Nanobody substitutions against a DUF6894 domain-containing protein

How does a binder cover a surface where acidic and oily side chains lie side by side? Burying hydrocarbon is generally favorable, but taking water from a carboxylate is costly unless a polar partner replaces it. This site on a DUF6894 domain-containing protein from the Rhizobium/Agrobacterium group poses that problem across helix, strand and loop. Every structure and outcome here expresses how a structure prediction model sees the interface, and none comes from an experiment.

Target: MAIYFFHLRDGETFEEDTVGVELEDVDSARTEAIVAAREMLAEQITLGAPIGNPIFEVCEGDHVVIFKLVFRDILHS

Starting nanobody: QVQLVESGGGLVQAEGSLRLSCLVSGDVPSLGYMGWYRQAPGKQREFVARISGDGSTLYADSVRGRFTISKDNSKKTLYLQMGSLQPEDTAVYYCRLGIAGRYWGQGTQVTVSS

The two are predicted to dock like this:
Amino acid sequence: MAIYFFHLRDGETFEEDTVGVELEDVDSARTEAIVAAREMLAEQITLGAPIGNPIFEVCEGDHVVIFKLVFRDILHS
Amino acid sequence: QVQLVESGGGLVQAEGSLRLSCLVSGDVPSLGYMGWYRQAPGKQREFVARISGDGSTLYADSVRGRFTISKDNSKKTLYLQMGSLQPEDTAVYYCRLGIAGRYWGQGTQVTVSS
């Protein structure tokens, strides 16, 4: 169990995740990032809003990024 | 332990106004990505509005121009000012905290009578 932070970067815009989510392991964090990204993309598409080029920068505990998830890559899966 | 509590719902006549509040408690240094959703009886939950940490907003087309989302970091509170309410706005309104979306409130009922 660890706390994972899902920071969102979109060009110059950076949205810090100050709360985090307690998850079992890094595989669980990757699954969560995919689910959250799909939800956000679906909302943007439904509303006709710009998608941009958002990326999750996922950290465990501290400031070190353990993996990144590119939202647009989810559209090809 | 993060908790979200909505308030400000109730019964209101059409064309009326309400202001919803969502108080965030627990270990939350600052409010970030937050939003409002609603669920009418027999329907799926739908997006209403969201606000990012930098203050940028997004509204569903059905509420644009009538609803205003805002937040007060010092009070750890998210707001939804609802104006020109119509019967189709009747729903349970939920607030949400987080980009990876884990924290939901219990909801507050809004009922608009004609």

Numbering is sequential along each chain, without an antibody scheme. Target residues are always labelled as such, and all others belong to the nanobody. Its first binding loop, CDR1, starts beside target Glu15, Thr18 and Val19. CDR2 and the framework meet the helix carrying target Glu43 and Leu47, while CDR3 reaches target Phe6, Met40 and Phe56. Each mutant is built on and compared with the template, the best design so far, and its substitutions are kept only if it ranks better.

1. Ser30→Lys and Tyr33→Arg alter CDR1, where the Ser30 backbone hydrogen-bonds to target Thr18 and Tyr33 rests against target Glu15 and Met40. The mutant scores above the starting design and becomes the template. Arg33 forms a salt bridge with target Glu15, and Lys30 adds packing against target Thr18. Pairing the acid plausibly helps, though either substitution could contribute.

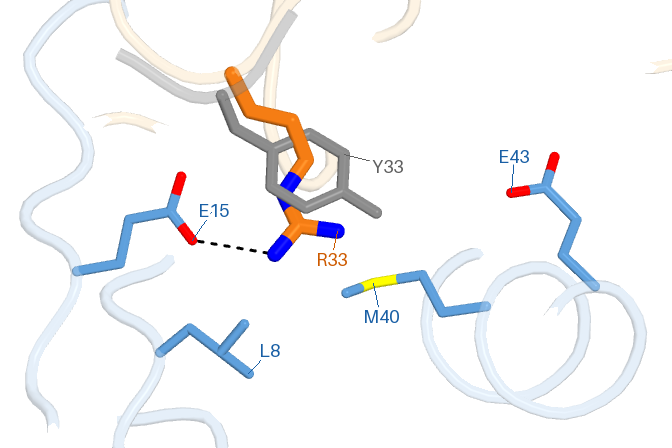
Tyr33→Arg near target Glu15, Met40 and Glu43, with the old side chain gray, the new one orange and target residues blue. Dashes in these pictures mark polar contacts in a single prediction; a bond that most other predictions lack is treated as absent in the text.

2. Arg33→Lys changes the partner of target Glu15, while Tyr103→Asn replaces a CDR3 residue that lies on target Val19 and hydrogen-bonds to the backbone of target Gly20. The ranking is about level, so the template stays. Lys33 keeps the salt bridge and Asn103 makes little contact, suggesting that neither arginine nor tyrosine is strictly required.

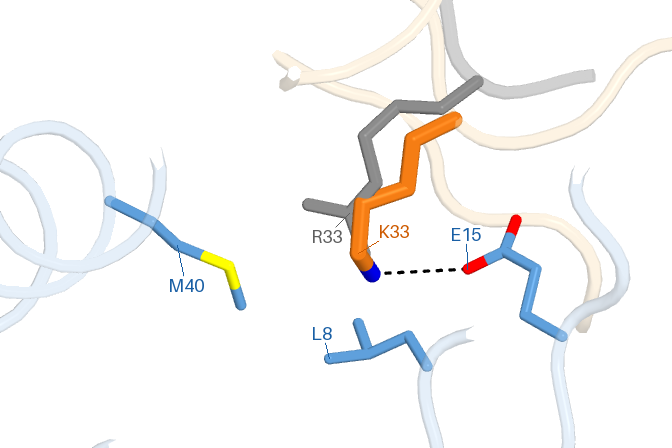
Arg33→Lys beside target Leu8, Glu15 and Met40.

3. Lys30→His, at the contact with target Thr18, accompanies Arg33→Lys opposite target Glu15. This pair ranks worse. Both positions make only backbone hydrogen bonds. Lys33 now lacks the salt bridge it made in mutant 2, which may explain the difference, as may the packing lost at position 30.

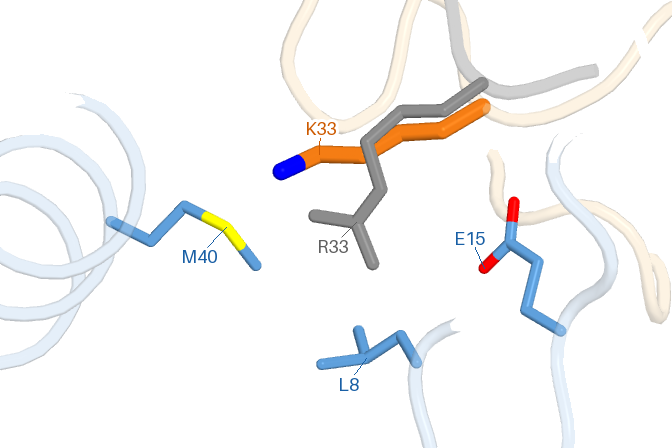
Arg33→Lys with target Leu8, Glu15 and Met40.

4. Tyr59→Phe alters a CDR2 residue that only grazes target Leu47, and Tyr103→Gly removes the side chain meeting target Val19 and Gly20. The result scores below the template. Phe59 remains peripheral, Gly103 has no lasting contact, and Arg102 loses its salt bridge to target Glu39. Glycine is the likelier cause, since it removes packing and may loosen the loop.

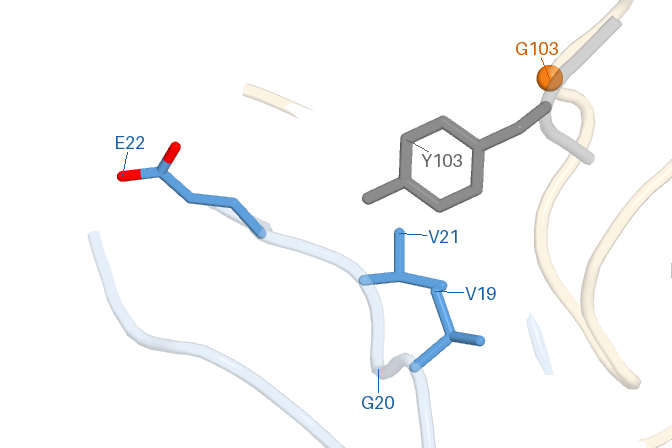
Tyr103→Gly beside target Val19, Gly20 and Val21.

5. Lys30→Pro replaces the side chain against target Thr18, and Ser52→Tyr enlarges a CDR2 residue at the fringe of target Glu15. The ranking hardly moves. Pro30 retains the backbone hydrogen bond, which needs no particular side chain, and Tyr52 finds little to touch despite its size.

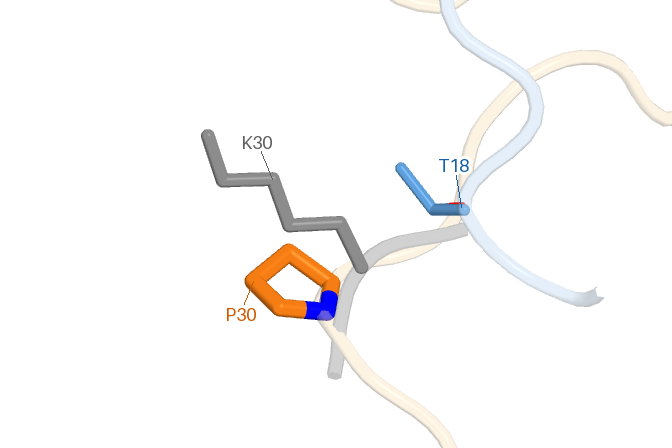
Lys30→Pro next to target Thr18.

6. Gly32→Phe adds a ring where CDR1 brushes target Thr18. Arg50→Tyr replaces the CDR2 residue that salt-bridges target Glu43 and hydrogen-bonds to target Gln44. The mutant ranks worse. Phe32 settles against target Asp17 and Val19, but Leu97 loses that valine and Tyr50 makes no stable contact. The added packing apparently cannot repay these losses.

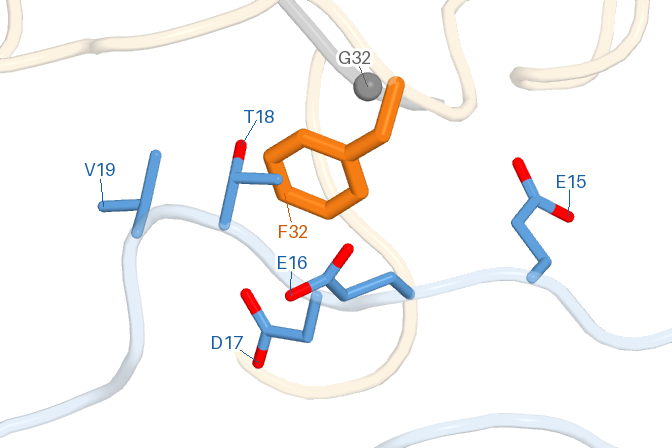
Gly32→Phe along target residues Glu15 to Val19.

7. Arg50→Leu removes the charge facing target Glu43 and Gln44, while Ile99→Leu reshapes a CDR3 side chain nestled among target Glu15, Asp17, Met40 and Phe56. Together they score below the template. Leu50 is disengaged, and Leu99 trades target Met40 for target Leu8. Losing the arginine is the common thread with mutant 6, although the new shape at 99 may also matter.

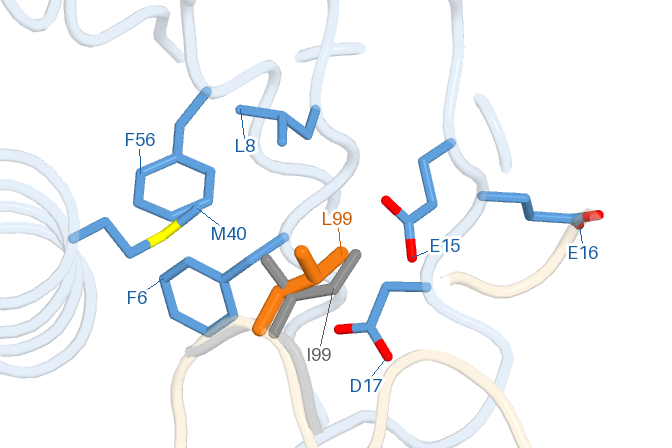
Ile99→Leu among target Leu8, Glu15, Asp17, Met40 and Phe56.

8. Arg50→Glu reverses the charge paired with target Glu43, and Leu58→Phe enlarges the CDR2 residue resting on target Leu47. This mutant ranks worse. Glu50 puts one carboxylate beside another, and Phe58 shifts to target Ala49. Repulsion in place of a salt bridge is the simplest reading.

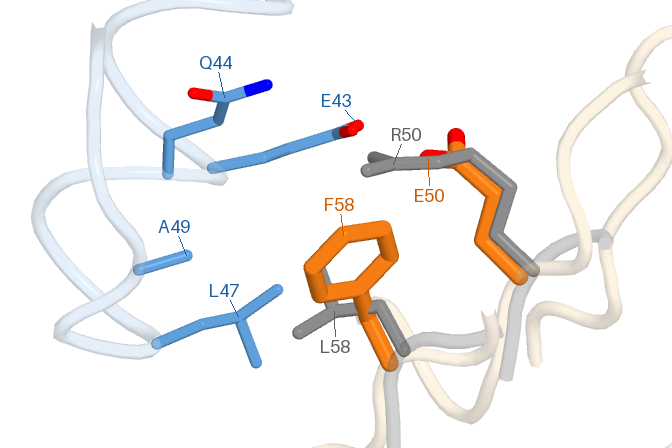
Leu58→Phe and Arg50→Glu facing target Glu43, Gln44, Leu47 and Ala49.

9. Ser52→Asp places an acid at the edge of target Glu15, and Tyr103→Asp places another where the tyrosine meets target Val19 and Gly20. The pair scores below the template. Asp52 sits close to the like charge of target Glu15, and Asp103 holds no contact. Both repulsion and lost packing probably count.

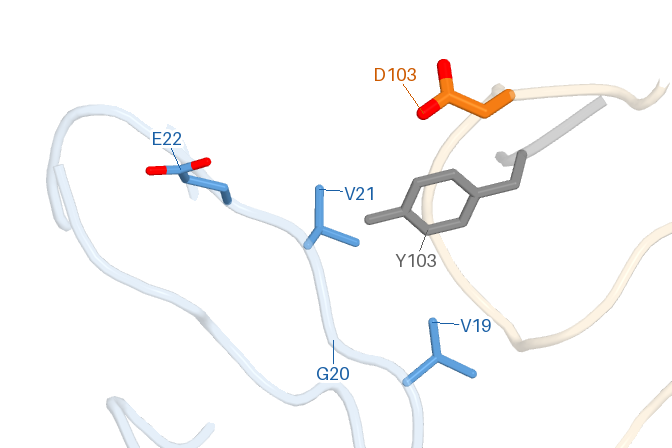
Tyr103→Asp beside target Val19, Gly20 and Glu22.

10. Tyr59→Lys and Gly101→Tyr change marginal positions, the first near target Leu47 and the second, in CDR3, near target Val21 and Glu32. The outcome is roughly a tie. Lys59 still only skims target Leu47, and Tyr101 scarcely reaches target Glu39, so neither seems to find a useful partner.

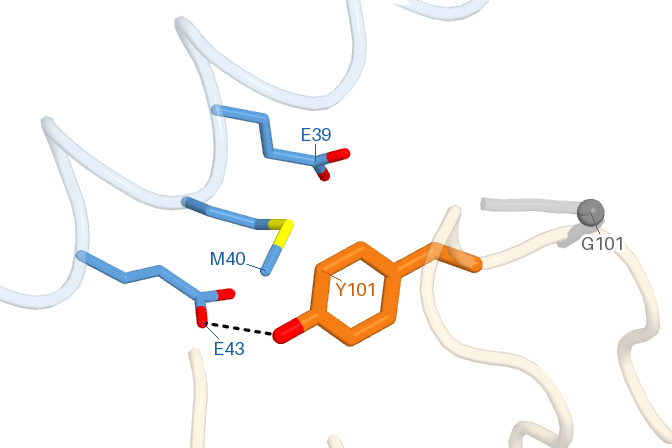
Gly101→Tyr near target Glu39, Met40 and Glu43, with the old binder laid onto the new pose.

11. Val28→Ile and Gly101→Ala each add a carbon, the former where CDR1 grazes target Val19 and the latter near target Val21 and Glu32. Arg102→Gln replaces a salt-bridge partner of target Glu39. The mutant ranks better, and all three enter the template. Gln102 hydrogen-bonds to the same glutamate, Ile28 and Ala101 stay peripheral, and framework Phe47 gains packing against target Glu43. These contacts do not clearly explain the gain.

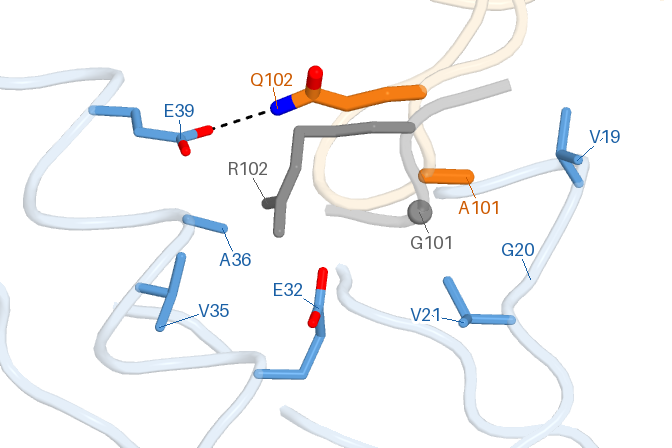
Arg102→Gln and Gly101→Ala near target Val19, Val21, Glu32 and Glu39.

12. Arg33→Ser shortens the side chain paired with target Glu15, and Gln102→Arg restores arginine at the hydrogen bond to target Glu39. The design scores far below the template. Ser33 offers target Glu15 only a backbone hydrogen bond, while Arg102 merely brushes target Glu32 without recovering its earlier bridge. Losing both side-chain interactions probably explains the drop.

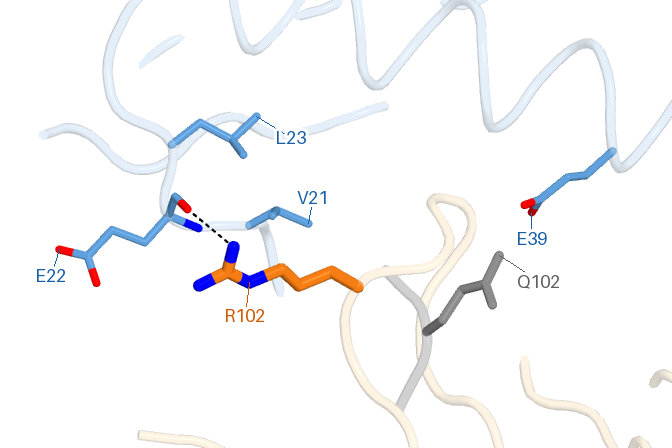
Gln102→Arg with target Val21, Glu22, Leu23 and Glu39.

13. Leu58→Arg puts a charge where leucine covers target Leu47 and Ala49, and Ile99→Val trims the residue touching target Glu15, Asp17, Met40 and Phe56. The combination ranks worse. Arg58 makes only glancing contacts, Val99 keeps just target Asp17 and Phe56, and the Arg33 salt bridge disappears. Thinner hydrophobic packing at both positions is a plausible cause.

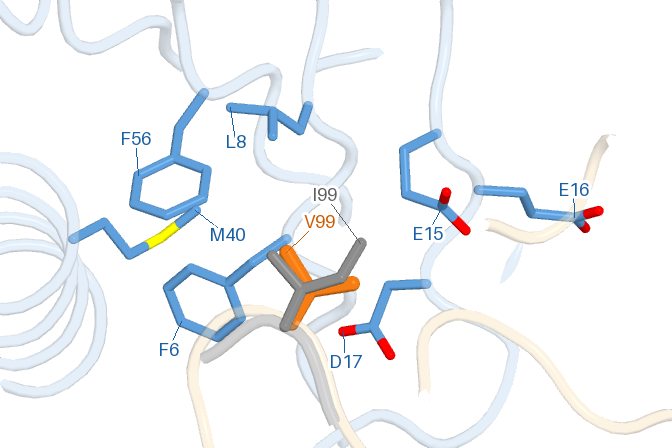
Ile99→Val among target Glu15, Asp17, Met40 and Phe56.

14. Gly53→Leu adds a side chain where the CDR2 backbone hydrogen-bonds to target Glu15, and Tyr103→Ile replaces the ring on target Val19. Scoring above the template, this mutant takes its place. Leu53 keeps the hydrogen bond and lies against target Glu15 and Glu16, whereas Ile103 hardly meets target Val19. Glutamate has a hydrocarbon stem that leucine can cover, which may explain the gain, though neither substitution is tested alone.

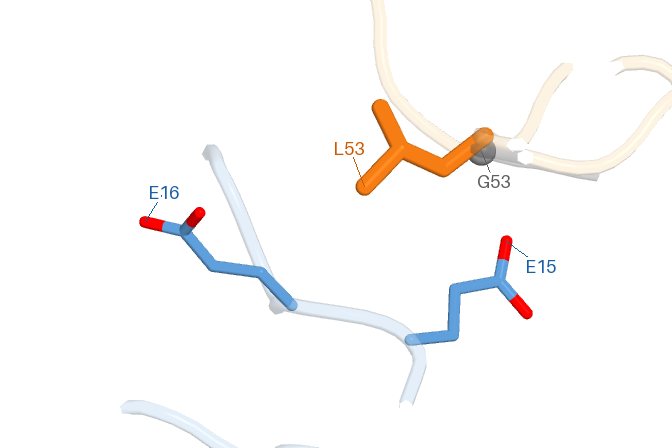
Gly53→Leu beside target Glu15 and Glu16.

15. Ile28→Leu and Gly32→His change two neighbors of target Thr18, which the first grazes and the second hydrogen-bonds through its backbone. Ile99→Lys adds charge amid target Glu15, Asp17, Met40 and Phe56. The mutant ranks far worse. His32 hydrogen-bonds to target Glu16 and Thr18, and Lys99 salt-bridges target Glu15, but Lys30 loses its bridge to target Glu16 and its packing against target Thr18. Lys99 also lies against target Leu8, Met40 and Phe56, where burying a charge may cost more than the new bonds return.

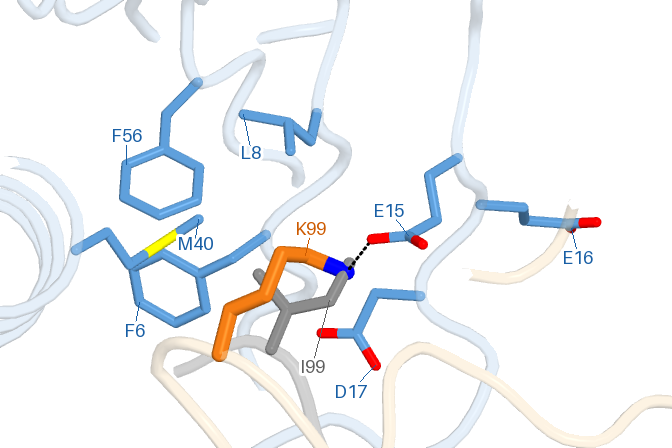
Ile99→Lys among target Leu8, Glu15, Met40 and Phe56.

16. Arg33→Ser removes the cation facing target Glu15, and Ala101→Ser adds a hydroxyl on the outskirts of target Val19, Gly20 and Val21. This pair scores far below the template. Ser101 stays marginal. Ser33 hydrogen-bonds to target Glu15, but the salt bridge is gone, and Lys30 and Leu53 also lose contacts. Together with mutant 12, this suggests that a short, neutral donor cannot replace the long cation.

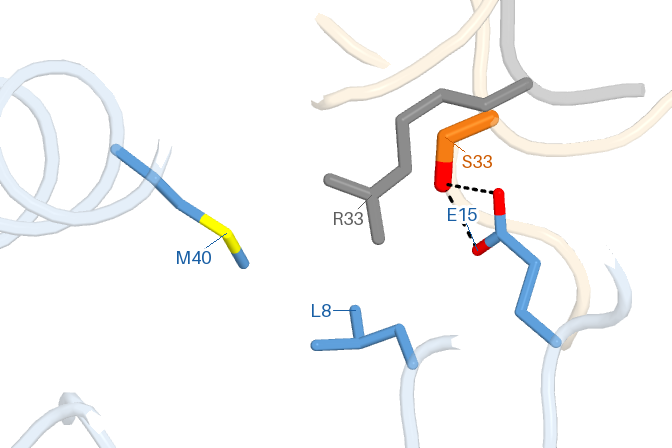
Arg33→Ser beside target Leu8, Glu15 and Met40.

17. Ser52→Glu alters a residue just within reach of target Glu15, and Tyr59→Arg one with no persistent contact. The result ranks far worse. Arg59 only skims target Leu47, while Glu52 brings like charge near target Glu15 and Leu53 loses its hydrogen bond and some packing. Since bulky tyrosine is tolerated at 52 and both acids accompany declines, charge is the likely problem.

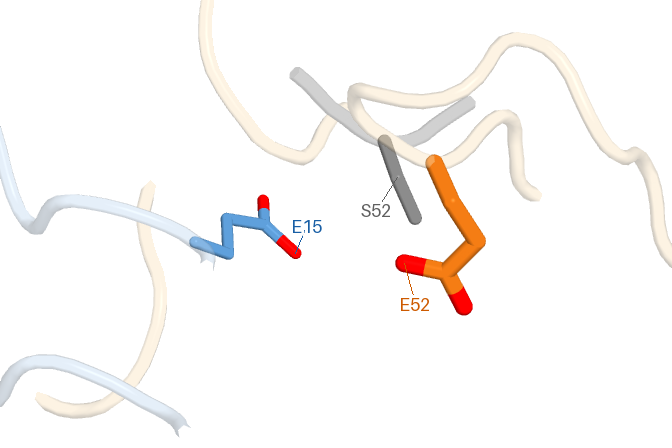
Ser52→Glu next to target Glu15.

18. Leu97→Gly and Ile103→Gly strip two CDR3 side chains from around target Val19, the first packed against it and the second barely in touch. The mutant scores far below the template. Neither glycine holds a contact, although Val2 now meets that valine. Lost packing and a more flexible loop could both contribute.

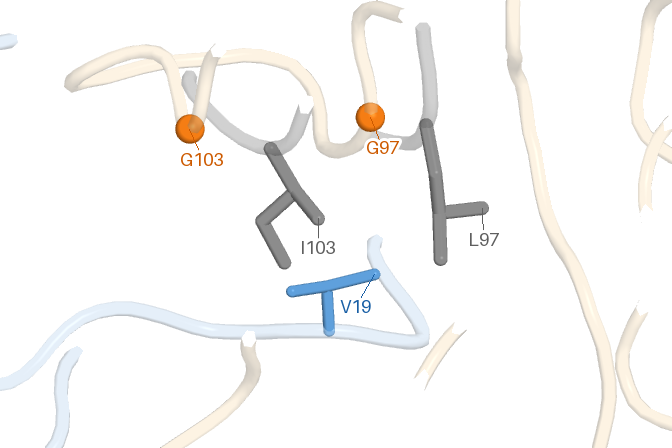
Leu97→Gly and Ile103→Gly around target Val19.

The best design overall is mutant 14, which ranks far better than the start and has a confidently predicted interface. It carries Val28→Ile, Ser30→Lys, Tyr33→Arg, Gly53→Leu, Gly101→Ala, Arg102→Gln and Tyr103→Ile.

Final nanobody: QVQLVESGGGLVQAEGSLRLSCLVSGDIPKLGRMGWYRQAPGKQREFVARISLDGSTLYADSVRGRFTISKDNSKKTLYLQMGSLQPEDTAVYYCRLGIAAQIWGQGTQVTVSS

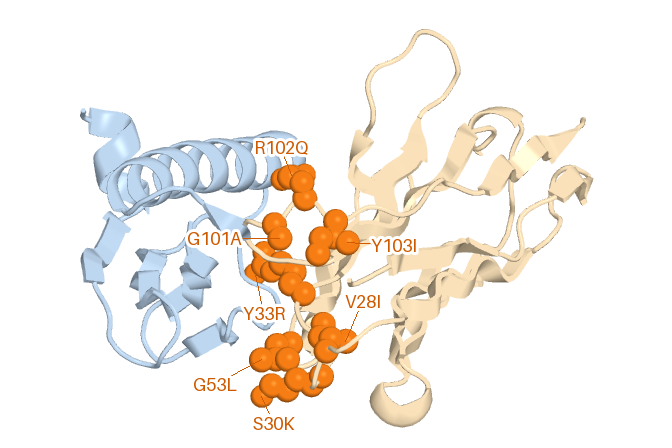
The whole final complex, with the target pale blue, the binder pale orange and side chains that differ from the start as orange spheres.

For this target, the predictions favor long cations placed against particular acids: Arg33 at target Glu15 and Arg50 at target Glu43, with Lys30 in a more replaceable role near target Glu16 and Thr18. Positive charge is not rewarded everywhere, and neutral glutamine serves at 102. The predictions also favor aliphatic side chains, with Ile99 against target Met40 and Phe56, Leu97 on target Val19, Leu58 on target Leu47, and Leu53 across target Glu15 and Glu16. Framework Tyr37 and Phe47 on the helix, and Ala100 on target Phe6, add to the modelled interface but are never varied.

Because the substitutions come in groups, the lesson for any single position is an inference. On that footing, the predictions disfavor acids at 50 or 52, serine at 33, loss of Arg50, cations at 58 or 99, and glycine at 97 or 103. Extra contacts are a poor bargain when they come at the expense of the central salt bridges or the hydrophobic packing beside them.